Scientist: The target is an Aeromicrobium alpha-amylase, possibly just one domain, and the binder is an 84-residue minibinder.

Target: MTAPVGLTMTLASSTVAVTGTISDPEGFPLAGITVALFANGRDEGVRVDTTTTDDVGGYRFTRMHATVGDDYRVETTDPSGAHVFSQSIVTITSGPMTTHHRTIQVAGHIQGIVRAQDDSARVQSGTEVCVTATGEHAVQAVNVSARGRFRIGGLPAGEYAVTFHASNPKLADLPPTLVTVTAGRTTTIEDRALPTR

Starting design: DEDSKNDWDPFQSKNLMLMLHKSTKQAVVLKVDKKGKISIEEYKIKDEEDFLKLLKKHPDVKKLIMKFSDEDMQKLKNFLESKN

Modelled complex:
């Protein structure tokens, strides 16, 4: 590749970084938050990198070969379930670093007990259940423990339909249970027994 | 109750949940449409051909899988390789 004599070409791209902090609504930094970076716009499936916020809520993605003006999607997930899943767009700016700060909201939780039970023969352990909470802005799922307990976190405030999915083909699914979730609170639903088909 | 294994592996995006159960080879696709209506479809996945049919019917599930981390992809591989 040969450039014309007397011309200088400045390329817009270089190794860049995206950096920032993840904080709660009161401005306190949040450690242990998973931050995932996706390339090529809002719905692109290409994962570029994943990191975890440090003890001062900081995160950094480096070694990005991005062009100024490129859009990346940033997804935050709190593995503890105490804060709401968040997604946002960061647009790469000129210079070595693009700063992207996020405030994430306090989550609500749903908990309860579900058991596989056949009153005529007592269906025992070994049935595996997954519980899903589906709302307008979030879908979350959790596996039920061997003792039938579940706790779904990470839920923004709102109305949810709770559904149960059993591995045992002899058990029927319950109709959806409607649950109201409030930020920072745990909603306990009444105990459930999955009916026999 | 964390000492028990559960073979369900859930995978989610904003309006879509795929749940795979390794030992029974079940797959559940849960979707939420723009009006908030929930649809749930269950499948028995005996082999890779059954899974490909599921992907053909649900292009959004295929898109979700394209976003999988290495860990998620390993869970899918384990599901497809498991025996009922």
């Amino acid at each position: 590749m040969t450039a014309p004599v007397g011309l200088t070409m400045t390329l817009a791209s270089s190794t860049v970084a995206v950096t920032g902090t993840i904080s709660d609504p009161e401005g306190f930094p949040l450690a242990g938050i998973t931050v995932a970076l996706f390339a090529n716009g809002r719905d692109e499936g290409v994962r570029v990198d994943t990191t975890t916020t440090d003890d001062v809520g900081g995160y950094r993605f480096t070694r990005m070969h991005a062009t100024v003006g490129d859009d990346y999607r940033v997804e935050t997930t709190d593995p503890s379930g105490a804060h709401v899943f968040s997604q946002s767009i960061v647009t790469i700016t000129s210079g070595p670093m693009t700063t992207h700060h996020r405030t994430i909201q306090v989550a609500g939780h749903i908990q309860g007990i579900v058991r596989a039970q056949d009153d005529s023969a007592r269906v025992q352990s070994g049935t595996e259940v997954c519980v899903t909470a589906t709302g307008e802005h979030a879908v979350q799922a959790v596996n039920v423990s061997a003792r039938g307990r579940f706790r779904i976190g990470g839920l923004p405030a709102g109305e949810y339909a709770v559904t149960f999915h059993a591995s045992n083909p002899k058990l029927a699914d319950l109709p959806p249970t409607l649950v109201t979730v409030t930020a920072g609170r745990t909603t306990t639903i009444e105990d459930r027994a999955l009916p026999t088909r | 109750d964390e000492d028990s294994k559960n073979d369900w592996d859930p995978f989610q995006s904003k309006n879509l949940m795929l749940m795979l159960h390794k030992s029974t080879k079940q797959a559940v696709v849960l979707k939420v449409d723009k009006k908030g209506k929930i649809s749930i479809e269950e499948y028995k996945i005996k082999d890779e051909e059954d899974f490909l049919k599921l992907l053909k019917k649900h292009p959004d599930v295929k898109k979700l899988i394209m976003k999988f981390s290495d860990e998620d992809m390993q869970k899918l591989k384990n599901f497809l390789e498991s025996k009922n």

How does the binder sit?

Colleague: The structures and every change in binding are computed predictions, unconfirmed by measurement. The binder lays four strands and its N-terminal loop against the target's strands and neighbouring loops. Its loop residue W8 rests on target E128, V129, C130 and H165. From its second strand, M17 covers target V139, Q140 and A141, M19 meets target C130 and H165, and H21 hydrogen-bonds to target E128.

Scientist: Let's compare each candidate with the parent, the best binder so far. Would the mutation D7R mature affinity?

Colleague: Yes, predicted affinity improves. The loop aspartate sits near target E128, another negative charge. Arginine presumably relieves that repulsion, and it lies against target T127 and N143. Elsewhere, binder N6 loses contacts, while binder K67 gains a salt bridge to target E75. D7R carries forward.

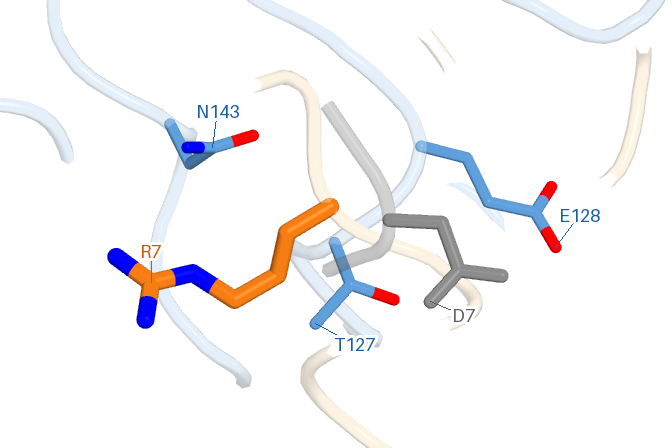
D7R beside target T127, E128 and N143, with the old side chain gray, the new one orange and target residues blue. Here and below, any dashes link polar atoms that lie close in one sampled model; some don't hold up in repeat predictions, and the text doesn't count them.

Scientist: What would you anticipate from L30V+M66K?

Colleague: A predicted improvement. On the third strand, valine keeps leucine's contact with target T134 but releases target T132, and binder I40 picks up target T163. Binder position 66, on the second helix, has no stable contact in either model. Both mutations carry forward, and neither can be credited alone.

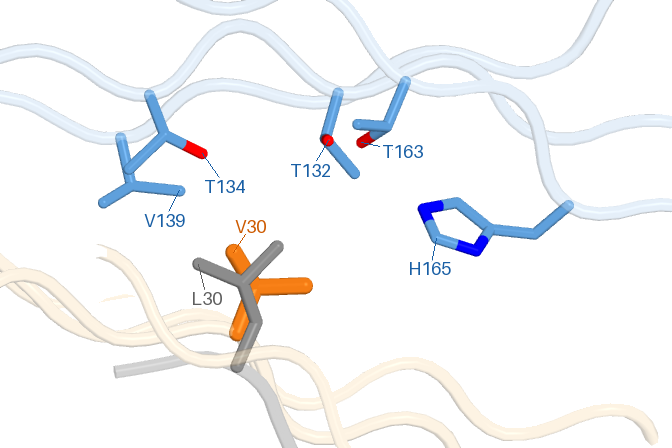
L30V among target T132, T134, V139, T163 and H165.

Scientist: If L16K+H21Y were built, would it beat the parent?

Colleague: Probably not; it's predicted to fall far short. Both sit on the second strand, where L16 grazes target V139 and H21 hydrogen-bonds to target E128. Bulkier tyrosine might break that bond, or lysine might unsettle the fold, but the candidate can't be placed reliably, so the cause stays open.

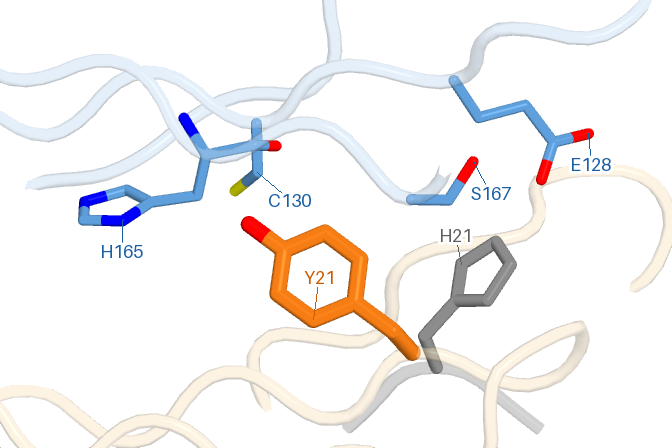
H21Y overlaid on the parent's pose, near target E128, C130, H165 and S167.

Scientist: If I drop Q26D+I38T from the panel, do I miss a better binder?

Colleague: No, predicted binding declines sharply. On the third strand, Q26 hydrogen-bonds to the backbone of target S167, and the shorter aspartate loses that link. On the fourth, threonine still meets target T134, with less nonpolar surface than isoleucine. Either mutation could contribute.

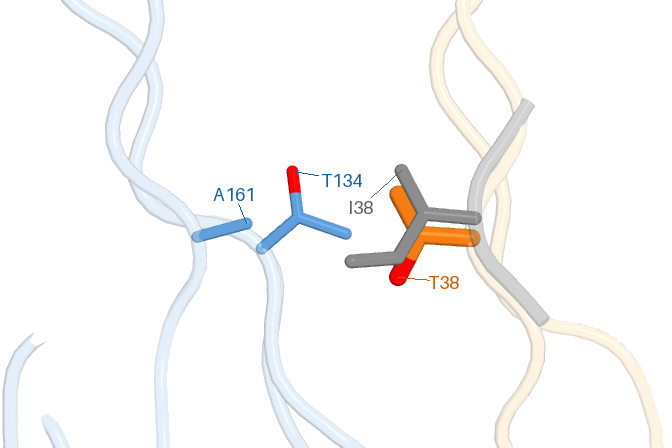
I38T with target T134 and A161.

Scientist: Would W8S count as affinity-maturing?

Colleague: No, it severely erodes predicted affinity. The parent's tryptophan spreads over target E128, V129, C130 and S167 and hydrogen-bonds to that glutamate's backbone. With serine, no dependable binding arrangement emerges, which suggests the large ring is an anchor.

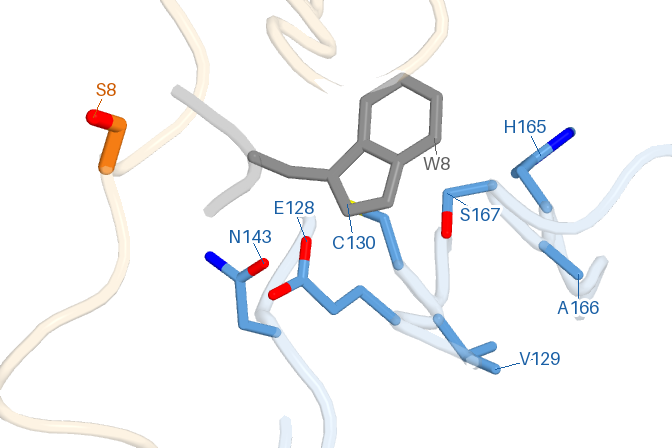
W8S overlaid on the parent's pose, near target E128, V129, C130 and S167.

Scientist: What outcome would you expect for M17A?

Colleague: Better binding, by prediction. Methionine lies across target V139, Q140 and A141, whereas alanine only brushes that strand. Yet binder P10 and M19 now reach target A141, and binder Q12 hydrogen-bonds to its backbone. Removing bulk seems to let the neighbours settle closer. M17A joins the parent.

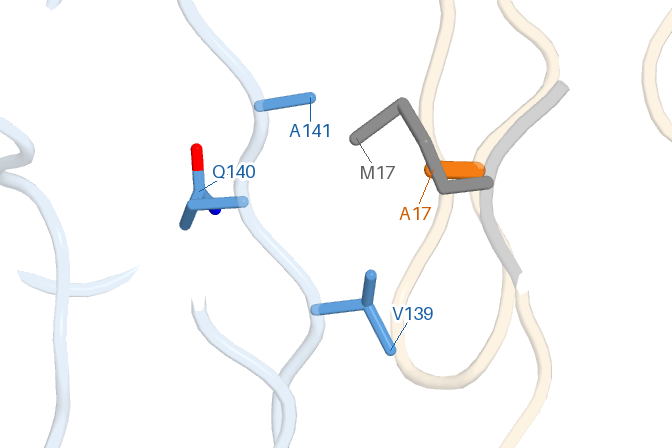
M17A facing target V139, Q140 and A141.

Scientist: Would an S4N candidate outdo that parent?

Colleague: Probably not; they're predicted to be even. In the N-terminal loop, serine's hydrogen bond to target E128 gives way to asparagine's contact with target S145, apparently a fair exchange. The parent keeps serine.

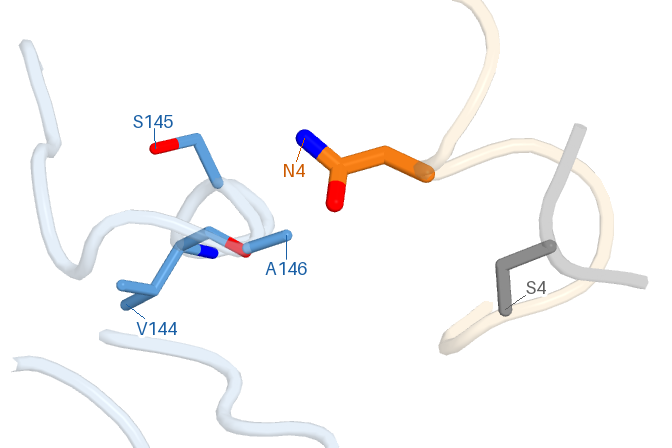
S4N near target V144, S145 and A146, with the parent overlaid on the new pose.

Scientist: Would skipping Q26K mean overlooking a better binder?

Colleague: No, modelled binding is about the same. Lysine retains glutamine's hydrogen bond to the backbone of target S167 and also reaches that of target A166, while binder K14 loses touch with target H137. Either long hydrogen-bond donor appears to serve, and glutamine stays.

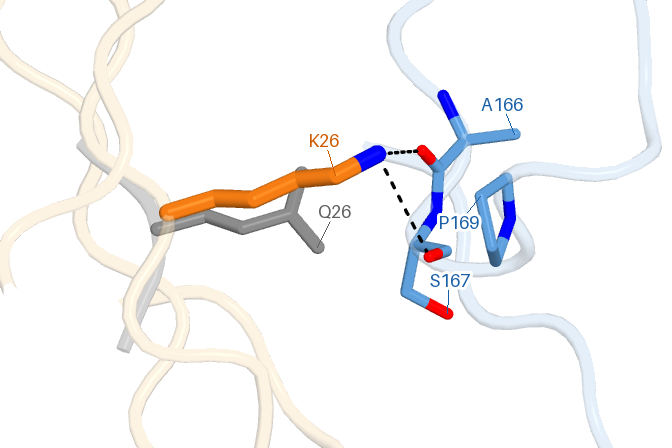
Q26K beside target A166, S167 and P169.

Scientist: Does W8T mature affinity?

Colleague: No, computed affinity falls steeply. As with serine, the binder has no trustworthy placement. Threonine's extra methyl is presumably no substitute for a ring spanning target E128, V129 and C130.

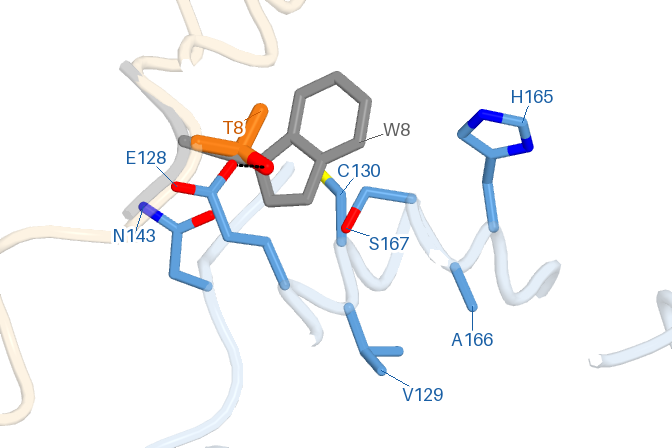
W8T with target E128, V129, C130, N143 and S167.

Scientist: How would you expect binding to respond to E42T?

Colleague: Essentially no change is predicted. This fourth-strand glutamate lies near the like-charged target D173. Threonine removes that pairing but finds no lasting partner, and binder V32 slips off target G135. The repulsion may simply matter little. The parent stands.

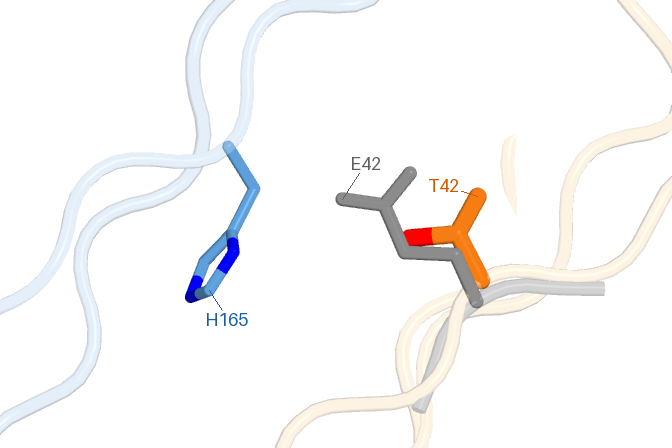
E42T near target H165.

Scientist: Assuming F68Y were built, would it beat the parent?

Colleague: Probably not; it's predicted to fall short. The loop phenylalanine only skims target R47, and tyrosine holds no persistent contact. Farther away, binder P10, K14 and M19 lose their contacts with target A141, H137 and H165, respectively. The local contacts don't explain why an added hydroxyl does this.

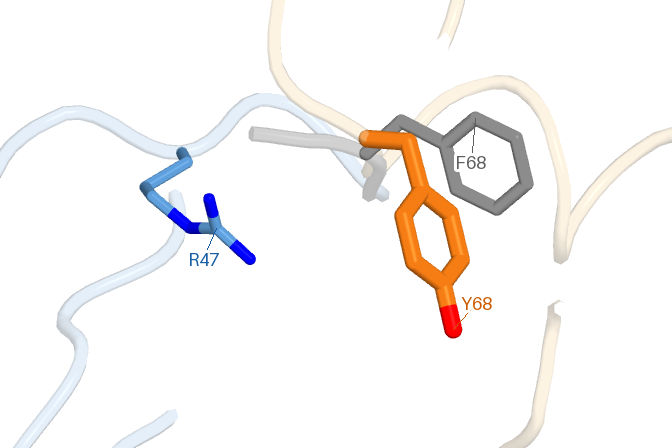
F68Y beside target R47.

Scientist: Suppose I leave out A17W. Am I missing an improvement?

Colleague: No, expected binding is far worse. Tryptophan covers target V139, Q140 and A141, as methionine does. But binder Q12 loses its hydrogen bond to target A141, and the backbone bond between binder K14 and target V139 goes too. The ring probably props the partners apart.

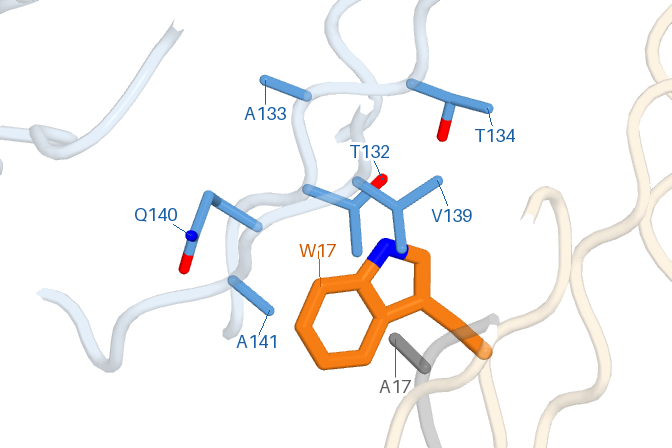
A17W among target T132, T134, V139, Q140 and A141.

Scientist: Is K14R+A17L an affinity-maturing pair?

Colleague: No, it lowers predicted affinity. The loop lysine touches target H137 and pairs backbones with target V139; arginine instead meets target Q87. Leucine contacts target T132, V139 and A141, but binder P10, Q12 and M19 all lose hold of that alanine. This fits crowding at binder position 17, though the two effects aren't separated.

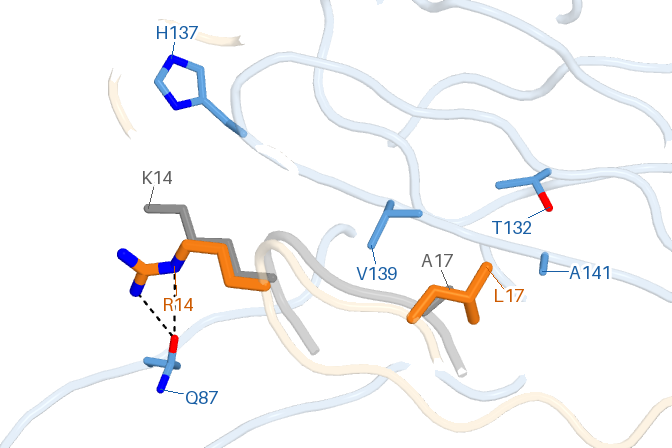
K14R+A17L with target Q87, T132, H137, V139 and A141.

Scientist: What do you anticipate for S13A?

Colleague: Much the same predicted binding. Both residues, on the first strand, just graze target V139, so the hydroxyl seems dispensable. Serine stays.

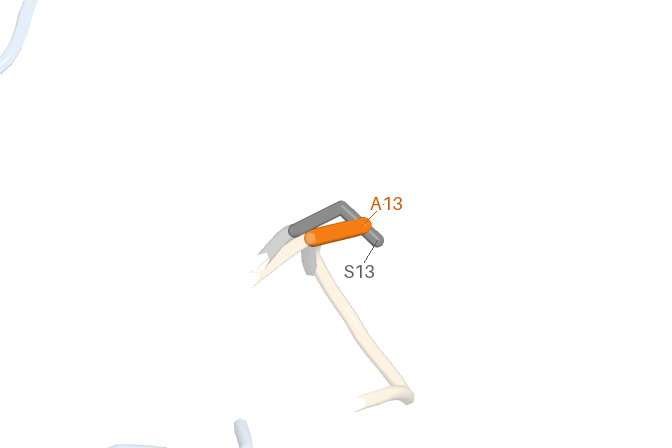
S13A, with no target residue close enough to draw.

Scientist: Would K34E bind better than the parent?

Colleague: Probably not; the prediction is a tie. The loop lysine scarcely reaches target E136, and glutamate makes no regular contact. The position looks too peripheral for charge reversal to matter, and the parent is unchanged.

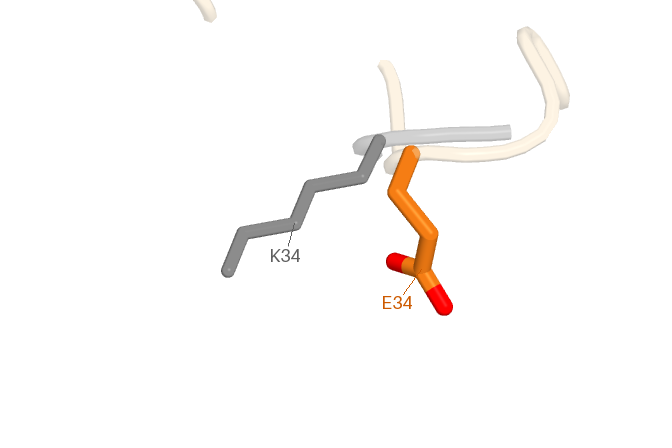
K34E, with no target residue near enough to show.

Scientist: Would omitting R7I+W8M cost me a better binder?

Colleague: No, computed binding is much weaker. In the parent, R7 lies against target E128 and N143, and W8 covers the adjoining patch. The candidate has no convincing bound position. Losing tryptophan could suffice, given its other replacements, but isoleucine's share is unknown.

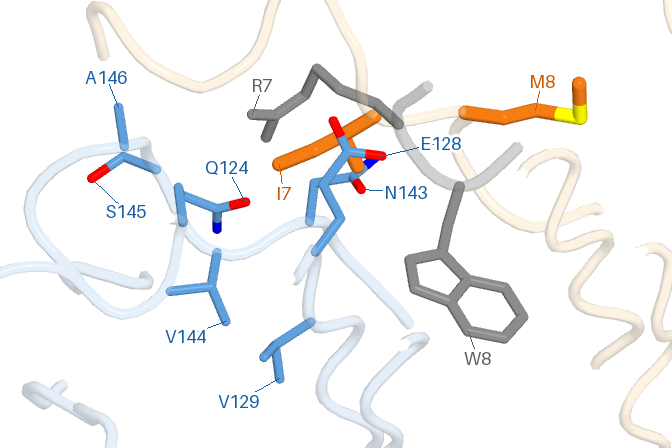
R7I+W8M overlaid on the parent's pose, near target E128, V129 and N143.

Scientist: Would A17D+E42L mature affinity?

Colleague: No, predicted affinity drops greatly. Where alanine hardly touches, aspartate meets target V139 and hydrogen-bonds to the backbone of target A141, but binder P10, K14 and M19 lose contacts. Leucine removes the charge near target D173 without gaining a partner. Since E42T is neutral, I suspect the cost of burying aspartate, though leucine isn't cleared.

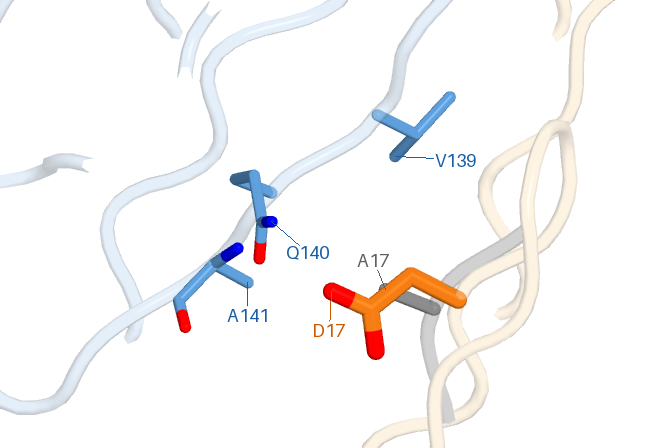
A17D facing target V139, Q140 and A141.

Scientist: Which candidate ranks highest overall?

Colleague: The one carrying D7R+M17A+L30V+M66K. It's predicted to bind far better than the start, with a confidently modelled interface.

Final design: DEDSKNRWDPFQSKNLALMLHKSTKQAVVVKVDKKGKISIEEYKIKDEEDFLKLLKKHPDVKKLIKKFSDEDMQKLKNFLESKN

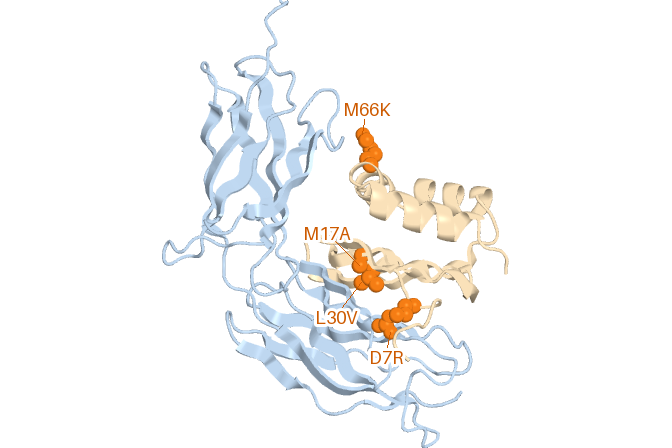
The final complex, with the target pale blue, the binder pale orange and side chains that differ from the start as orange spheres.

Scientist: So what does this target want from a binder?

Colleague: The predictions favor tryptophan at binder position 8, over target E128, V129 and C130, and arginine over aspartate at binder position 7, beside that acidic residue. At binder position 17 they favor small, uncharged alanine, which seems to leave room for binder P10, Q12, K14 and M19 to engage the target strand around V139 and A141.

Around that core, the favored binder has H21 bonding to target E128, a long donor at position 26 for the backbone of target S167, and K67 pairing with target E75. Its nonpolar V30, V32 and I38 gather on target T134, and its K66 reaches the backbone of target E44 in the final model, though V30 and K66 are supported only as a pair.

Binder positions 4, 13, 34 and 42 tolerate their single mutations without predicted gain. In the binder, the predictions argue against F68Y and, above all, against shrinking W8 or putting bulk, and probably negative charge, at position 17.